Student: The target is an SDR family NAD(P)-dependent oxidoreductase from Alphaproteobacteria, with this sequence: MSLFDLTGKVALLTGASKGMGLAMATALADHGATVVISARKQEALDTAAAGINARGKGTAYAVSCNVGDKDQLQALVDKTHALAGPIDIVIGNAGGQSLLRENLKNRR
The starting binder is a nanobody, and I number each chain sequentially from its first residue: QVQLVESGGGLVQAGGSLRLSCGASGTTSIIVAAGWYRQASGKQRELVASINGLGRTNYADSVKGRFTISRDNAKNTVYLQMNSLKPEDTAVYYCKALFERGSRYEYYWGQGTQVTVSS

The two are predicted to dock like this:
């Protein structure tokens, strides 16, 4: 449905390879968002991103990250900017939400 | 192994134009995002232009309206068109590109190409 159009919006979601995180990422992409999904396990992320992209409504990128590791979290934010641009929406489904918010404040 | 190779640098008169190219070899992966950086003698390397995974471009204020970044996915190559060149543009120009291999995204740097703009 197109009642809520997120075309041009960029979302970064952690803990998003399965469960509620994946459901939220899928819903955002279905409304036109570009979503960057992150989790620790590469194989689950690959499957999740492929599923979102196959729906043809938005775009998904999979970037693995341990959100408890500040360097990996910084790399996640940097890669998100390189792939999609400034982040509009952040959804943290795992620990490290304080570090993620701190990194995003430094970028906007 | 992935290699990025810059070309198109050289000596040019102020007001002239150059087109830099940055080609990728050693991979079947396509460049998904890229940027051009420059480093003048005695200065820190600075971002000049970038193109993201969605094709959106950004430029340093000092080059807006004069430089254009573009990408040719068929050739796996990134370009920097530099018009209205000034002596202040003299620098070594570096390509930095982000590649996708599976869900892993890795940056690579080129070796640099010298651009010299004479007055």
């Amino acid at each position: 449905m197109s009642l809520f159009d997120l075309t041009g919006k960029v979302a970064l979601l952690t803990g998003a390879s399965k469960g509620m995180g994946l459901a939220m990422a899928t819903a955002l992409a279905d409304h036109g968002a570009t979503v960057v999904i992150s989790a620790r396990k590469q194989e689950a992320l690959d499957t999740a991103a492929a599923g979102i992209n196959a729906r043809g409504k938005g775009t998904a990128y999979a970037v693995s990250c341990n959100v408890g590791d500040k360097d990996q979290l910084q790399a996640l934010v940097d890669k998100t900017h390189a792939l999609a641009g400034p982040i509009d929406i952040v959804i943290g489904n795992a620990g490290g939400q304080s570090l993620l918010r701190e990194n995003l404040k430094n970028r906007r | 192994q992935v290699q990025l190779v810059e070309s198109g640098g050289g000596l040019v008169q102020a007001g002239g134009s150059l087109r830099l190219s940055c080609g990728a070899s050693g991979t079947t992966s396509i460049i998904v995002a890229a940027g051009w950086y420059r480093q003048a003698s005695g200065k820190q390397r600075e971002l000049v232009a970038s193109i993201n995974g969605l094709g959106r471009t950004n430029y340093a204020d000092s080059v807006k309206g004069r430089f254009t970044i573009s990408r040719d996915n068929a050739k796996n190559t990134v370009y920097l068109q530099m018009n209205s060149l000034k002596p202040e543009d003299t620098a070594v120009y570096y390509c930095k590109a982000l590649f996708e291999r599976g869900s892993r995204y890795e940056y690579y740097w080129g070796q640099g190409t010298q651009v010299t703009v004479s007055s």
Everything we discuss, structures and binding outcomes alike, is estimated by computation, and none of it has been measured. The first step is N52A, in CDR2. The binder's N52 only grazes the target's H81, A82, L83, A84 and G85. True or false: compared with the baseline, this replacement changes predicted binding very little?

Tutor: False; binding is predicted to deteriorate. The model doesn't settle on a reliable placement for A52, so there are no new contacts to describe. Alanine can't offer the polar amide that asparagine has, which may be part of the cost, though contacts this light don't fully explain it. The baseline keeps N52.

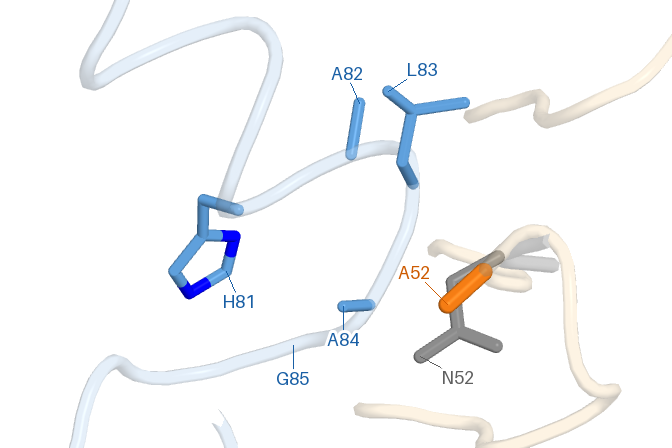
Close-up of N52A, with the old side chain gray, the new one orange and target residues H81, A82, L83, A84 and G85 blue. The close-ups each come from a single predicted structure, whose polar contacts are dashed; the description keeps to bonds found in a majority of the models.

Student: Next is Y107F, in CDR3. The binder's Y107 rests against the target's K79. Following this replacement, how does the binder compare with the baseline?

Tutor: It is predicted to bind far better. F107 still lies against K79 and now also touches D78 and A82. The two side chains differ only by a hydroxyl, so the likely reason is that a purely nonpolar ring suits this spot better, A82 included. F107 joins the baseline.

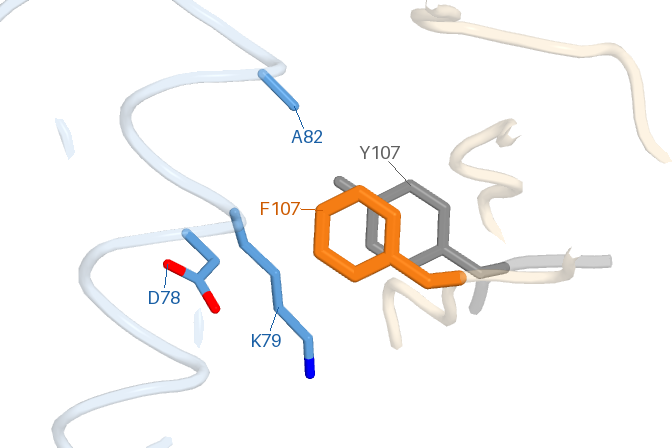
Close-up of Y107F beside target residues D78, K79 and A82.

Student: Now S103G, also in CDR3. The binder's S103 packs against the target's Q42, bonds to it through its backbone, and makes a hydrogen bond to D46. Is the variant a stronger or weaker binder than the baseline?

Tutor: Neither; the prediction puts it about on par. G103 keeps the backbone hydrogen bond to Q42, while the bond to D46 disappears along with the serine side chain. That suggests the D46 bond was adding little. The baseline keeps S103.

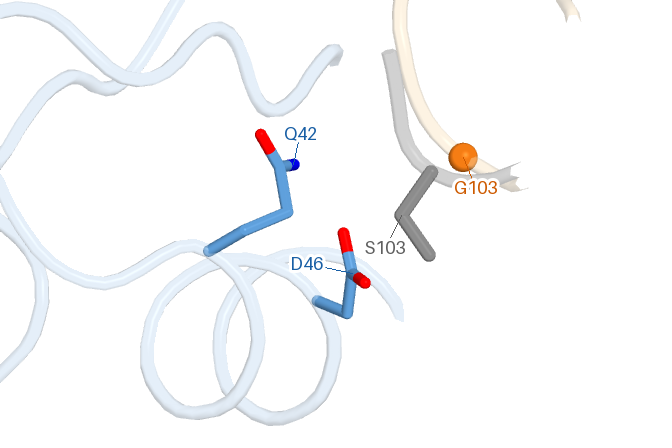
Close-up of S103G beside target residues Q42 and D46.

Student: The next step joins S103P + F107Y. S103 has the contacts we just covered, and F107 packs on the target's D78, K79 and A82. What consequence does the pair have for binding?

Tutor: Binding is predicted to become far weaker, and neither new residue gets a dependable placement. F107Y simply undoes the earlier replacement at 107, whose predicted gain was large, so that reversal alone could account for much of the drop. What P103 does by itself can't be read from this step. The baseline keeps S103 and F107.

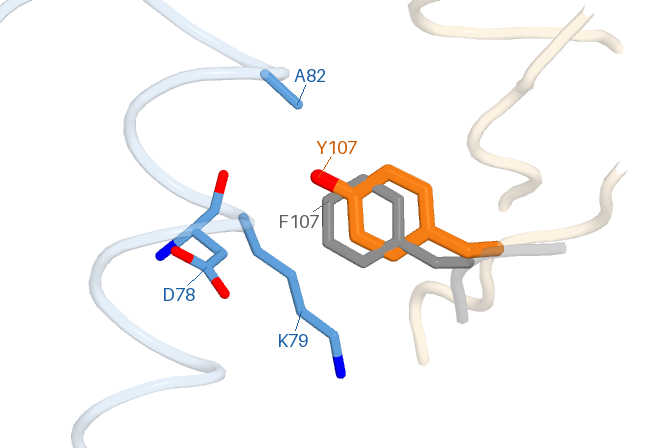
Close-up of F107Y beside target residues D78, K79 and A82.

Student: Then N52A + Y105V. In the current model, the side chain of N52 hydrogen-bonds to the backbone of the target's A84. Y105, in CDR3, packs on V63, K79 and L83, and its backbone bonds to K79. Does this variant bind more tightly than the baseline?

Tutor: No; binding is predicted to be weaker. A52 packs on A84 but has lost the hydrogen bond. V105 keeps the backbone bond to K79 and touches Y61, K79 and L83, but no longer V63. Nearby, E100 now packs on Y61, S103 pairs backbone to backbone with A62, and R104 forms a salt bridge with D46, while S103 gives up its bonds to Q42 and D46. Those new contacts evidently don't make up for the losses. One possible reason is that valine is smaller than tyrosine and has no ring, but N52A also scored worse alone on the starting design, so the blame can't be divided. The baseline stands.

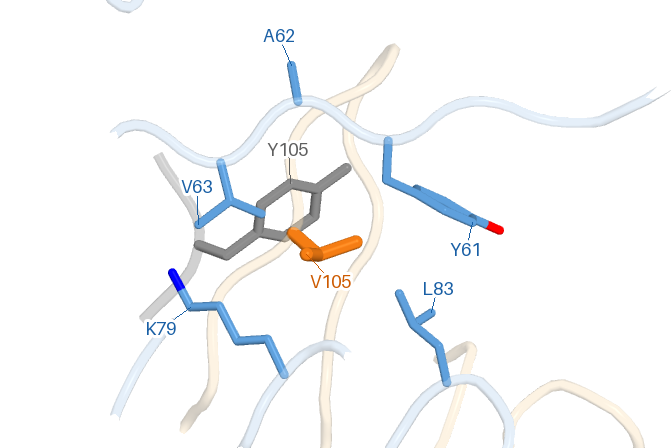
Close-up of Y105V beside target residues Y61, A62, V63, K79 and L83.

Student: What about Y105A by itself? The tyrosine's contacts are the same: packing on the target's V63, K79 and L83, plus the backbone bond to K79. Would you expect it to destabilise the complex?

Tutor: Yes, the complex is predicted to be strongly destabilised. No trustworthy placement emerges for A105. Alanine removes nearly all of a large aromatic side chain, so the likely cause is lost packing in the middle of the interface. Y105 stays in the baseline.

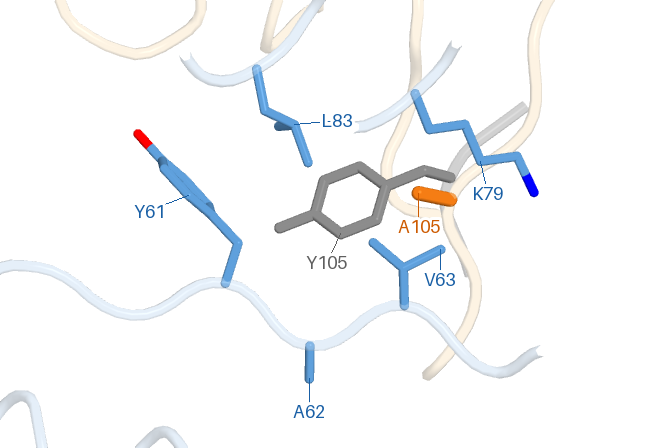
Close-up of Y105A beside target residues Y61, A62, V63, K79 and L83.

Student: The next step is L54V + F107K. L54, in CDR2, packs on the target's Y61 and A84 and pairs backbone to backbone with L83. F107 packs on D78, K79 and A82. True or false: this changes predicted binding very little?

Tutor: False; binding is predicted to deteriorate by a large margin, with neither new side chain placed confidently. K107 would bring a positive charge close to the target's K79, also positive, and would give up the aromatic ring, so it is a plausible culprit. Still, the two replacements were never separated, so V54 remains an open question. The baseline is unchanged.

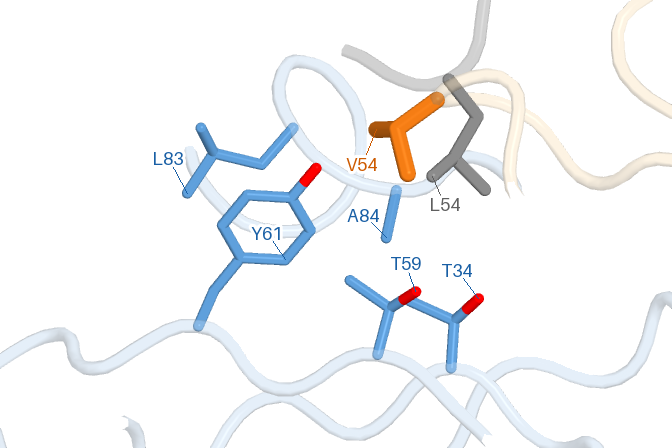
Close-up of L54V beside target residues T34, T59, Y61, L83 and A84.

Student: Now E100Q + S103G. E100, in CDR3, has no lasting contact with the target. S103 bonds to Q42 through its backbone, packs on it, and hydrogen-bonds to D46. How does this variant compare with the baseline?

Tutor: It is predicted to bind better. Q100 still has no lasting contact, and G103 keeps only the backbone bond to Q42. S103G alone came out about level on this same baseline, so the gain probably involves E100Q, either by itself or in combination. The contacts don't show how; glutamine does remove a negative charge. Both replacements enter the baseline, alongside F107.

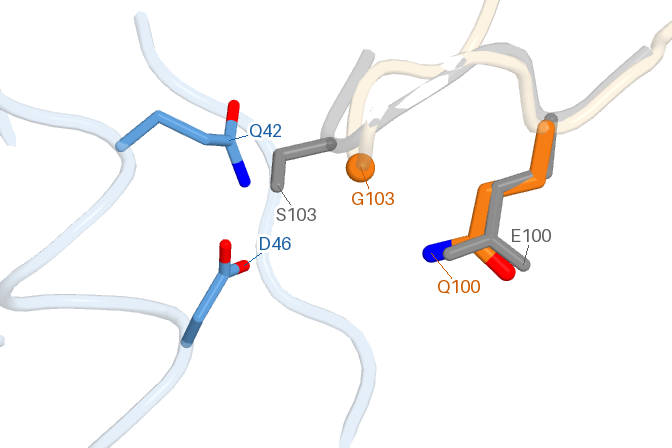
Close-up of E100Q and S103G beside target residues Q42 and D46.

Student: Next, I30S in CDR1. The binder's I30 has no lasting contact with the target. Is the variant a stronger or weaker binder than the baseline?

Tutor: Neither; it is predicted to be about on par. S30 doesn't engage the target either, which fits a position that lies outside the interface. The baseline keeps I30.

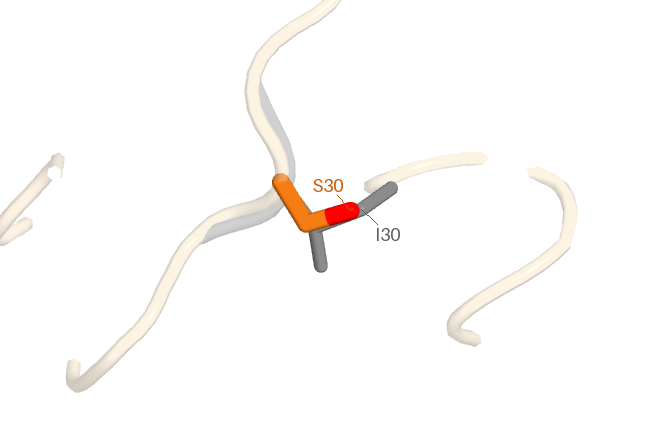
Close-up of I30S, with no target residue close enough to be drawn.

Student: Then L54Y + F107Y. L54 packs on the target's A84 and pairs with the backbone of L83, while F107 packs on D78, K79 and A82. What consequence does this have for binding?

Tutor: Binding is predicted to become far weaker, and the model can't place either tyrosine with confidence. F107Y again brings back the hydroxyl that went with much poorer predicted binding in the starting design. Y54 may add to the damage, but this step can't show that. The baseline holds.

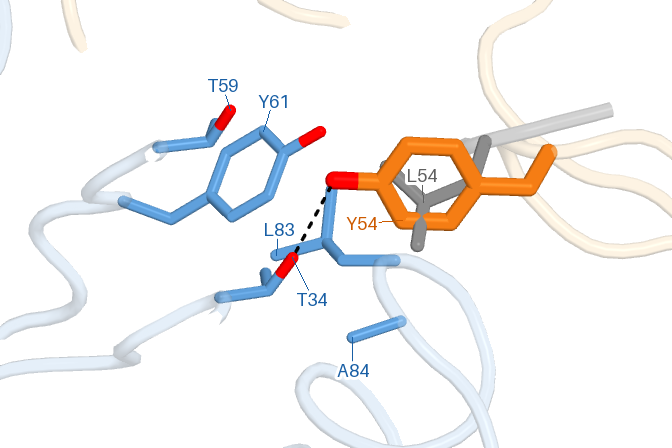
Close-up of L54Y beside target residues T34, T59, Y61, L83 and A84.

Student: Now G53I, in CDR2. G53 has no side chain to offer, but its backbone pairs with the backbones of the target's A82 and L83. Does the variant bind more tightly than the baseline?

Tutor: No; binding is predicted to be weaker. I53 packs on Y61 and L83 and keeps the backbone pairing with A82 only. Its neighbours lose more: N52 its bond to the backbone of A84, and L54 both its pairing with L83 and its packing on A84. The bulkier side chain probably pushes the loop out of its close fit. G53 stays.

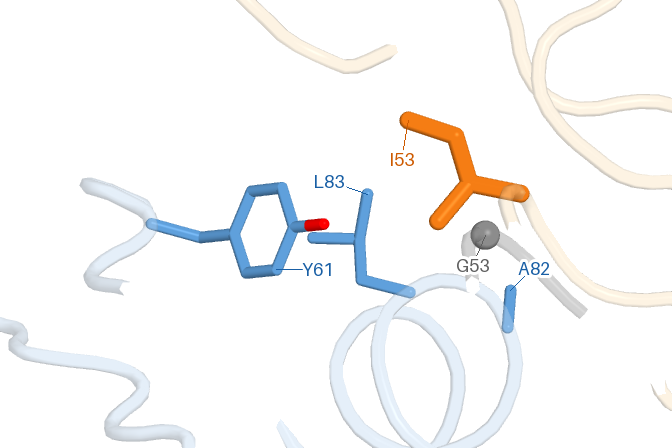
Close-up of G53I beside target residues Y61, A82 and L83.

Student: The next step is L54Y alone. L54 pairs backbone to backbone with the target's L83 and packs on A84. Would you expect this to destabilise the complex?

Tutor: Yes, the complex is predicted to be less stable. Y54 still packs on A84 and gains a hydrogen bond to T34, but the backbone pairing with L83 is gone. The larger side chain may not fit without shifting the loop, and the new bond doesn't appear to compensate. The baseline keeps L54.

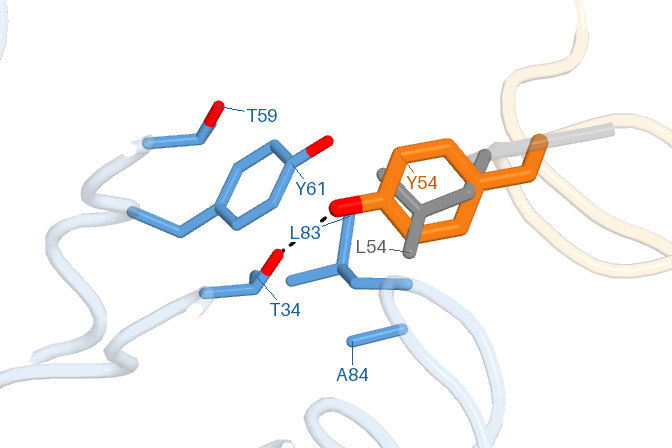
Close-up of L54Y beside target residues T34, T59, Y61, L83 and A84.

Student: Next comes I30S + E106Y. Neither I30 in CDR1 nor E106 in CDR3 has a lasting contact with the target. True or false: predicted binding changes very little?

Tutor: True. S30 and Y106 don't hold on to the target either, so a level result is unsurprising. The baseline keeps I30 and E106.

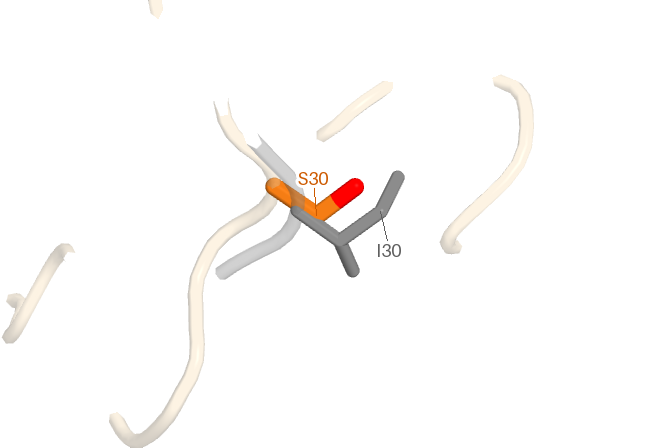
Close-up of I30S, with no target residue close enough to be drawn.

Student: Then R104P, in CDR3. The binder's R104 touches the target's Q42 only lightly. How does the variant compare with the baseline?

Tutor: It is predicted to bind comparably. P104 touches Q42 just as lightly, and the neighbouring G103 loses its backbone bond to Q42. Since that loss costs nothing noticeable, contacts with Q42 seem to matter little here. R104 remains.

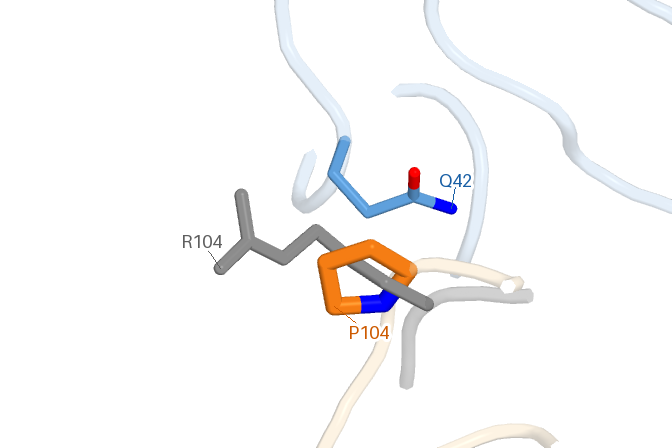
Close-up of R104P beside target residue Q42.

Student: Now L98W + Y105F, both in CDR3. L98 packs on the target's L83. Y105 packs on V63, K79 and L83, with its backbone bonded to K79. Is this variant stronger or weaker than the baseline?

Tutor: Weaker, and by a large margin in the prediction. Neither new side chain has a dependable placement. Tryptophan is much bulkier than leucine and may not fit against L83, but Y105F could also contribute, and nothing here separates them. The baseline keeps both residues.

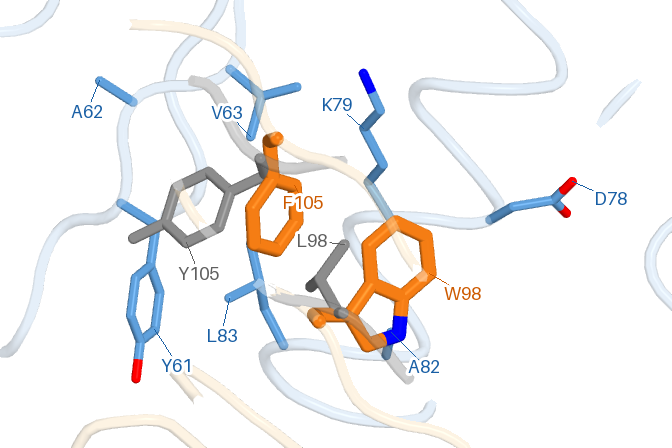
Close-up of L98W and Y105F beside target residues Y61, A62, V63, D78, K79, A82 and L83.

Student: The same two positions change again in L98V + Y105K, starting from the same contacts: L98 on the target's L83, and Y105 on V63, K79 and L83 with its backbone bond to K79. What consequence does this have for binding?

Tutor: Binding is predicted to become far weaker, again without a reliable pose. K105 would replace an aromatic ring with a positive charge near the target's K79, which is a likely problem. V98 is also smaller than leucine, and its share is unknown. L98 and Y105 stay.

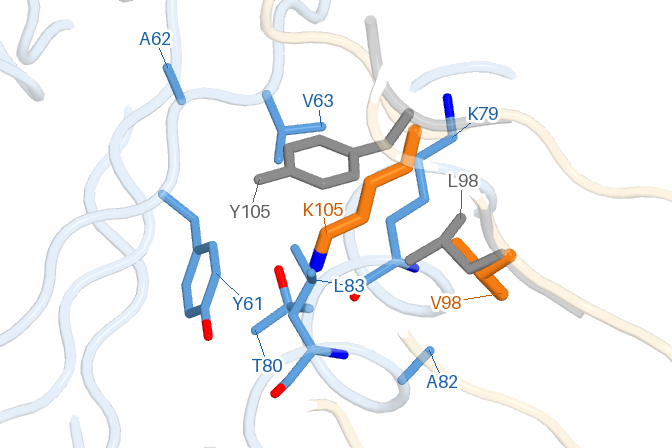
Close-up of L98V and Y105K, laid onto the earlier design's pose, beside target residues Y61, A62, V63, K79, T80, A82 and L83.

Student: Next, L54Q. L54 pairs with the backbone of the target's L83 and packs on A84. Does the variant bind more tightly than the baseline?

Tutor: No; predicted binding is essentially unchanged. Q54 keeps the backbone pairing with L83 and hydrogen-bonds to Y61, but no longer packs on A84. The new polar contact may offset the lost packing. The baseline keeps L54.

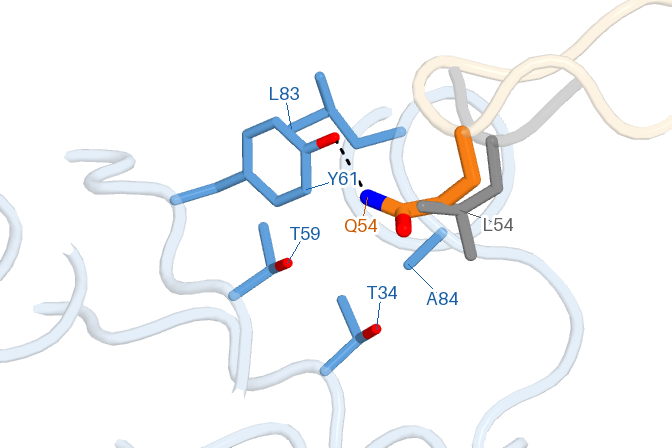
Close-up of L54Q beside target residues T34, T59, Y61, L83 and A84.

Student: Then F99V + E106Y, both in CDR3. Neither F99 nor E106 has a lasting contact with the target. Would you expect the pair to destabilise the complex?

Tutor: No, the complex is predicted to be stabilised. V99 and Y106 still make no lasting contact, but the neighbouring L98 now packs on K79 and A82 as well as L83. The pair may help indirectly, by letting L98 settle better. E106Y made no visible difference alongside I30S, so F99V, or the combination, is the likelier source. Both replacements join the baseline.

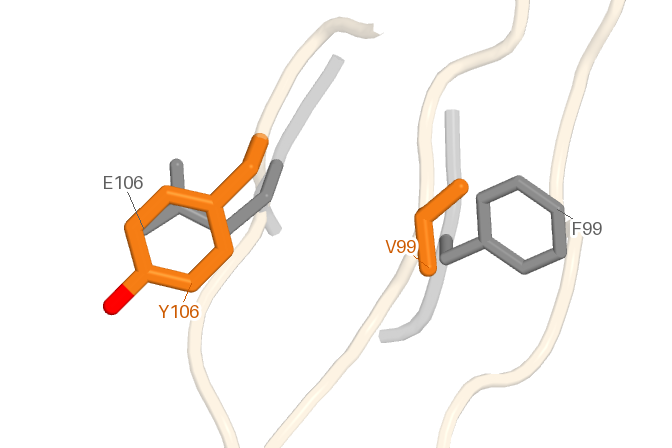
Close-up of F99V and E106Y, with no target residue close enough to be drawn.

Student: That was the last step. Which design finishes as the best?

Tutor: The one carrying Y107F, E100Q, S103G, F99V and E106Y, which is predicted to bind far better than the starting design: QVQLVESGGGLVQAGGSLRLSCGASGTTSIIVAAGWYRQASGKQRELVASINGLGRTNYADSVKGRFTISRDNAKNTVYLQMNSLKPEDTAVYYCKALVQRGGRYYFYWGQGTQVTVSS

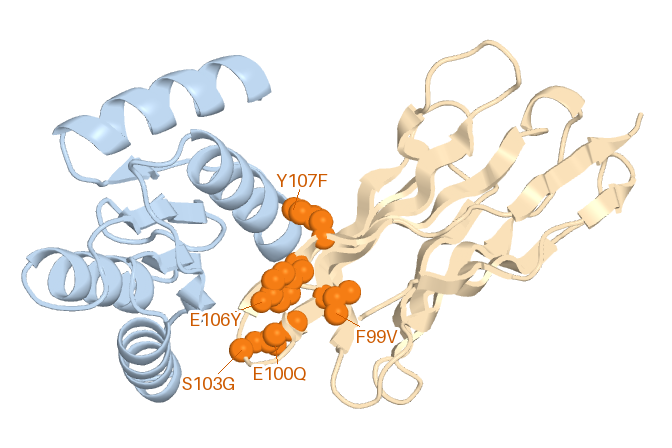
The whole final complex, target pale blue and binder pale orange, with the side chains that differ from the start as orange spheres.

Student: So what does this target want from a binder?

Tutor: The predictions favor a mostly nonpolar CDR3 surface against the target's V63, D78, K79, A82 and L83. Position 107 wants phenylalanine; even tyrosine's extra hydroxyl goes with a large predicted loss. Position 105 wants its tyrosine: alanine alone is very costly, while valine, phenylalanine and lysine failed only in company, so their separate costs are uncertain. Leucine at 98 is the safe choice, since valine and tryptophan appeared only in pairs that did badly. Lysine near the target's K79 looks risky, though it too was only tried in pairs.

In CDR2, the predictions favor a slim loop that keeps its backbone pairing with A82 and L83. That means glycine at 53, asparagine at 52, and leucine or glutamine at 54, but not tyrosine there. A33 in CDR1 also packs on A82, but no replacement tested it.

The edge near Q42 and D46 is more forgiving: S103G and R104P each leave predicted binding about level. Finally, residues away from the target still deserve attention. I30S does nothing noticeable, yet the pairs containing E100Q and F99V help without any lasting contact of their own, for reasons the contacts only partly reveal.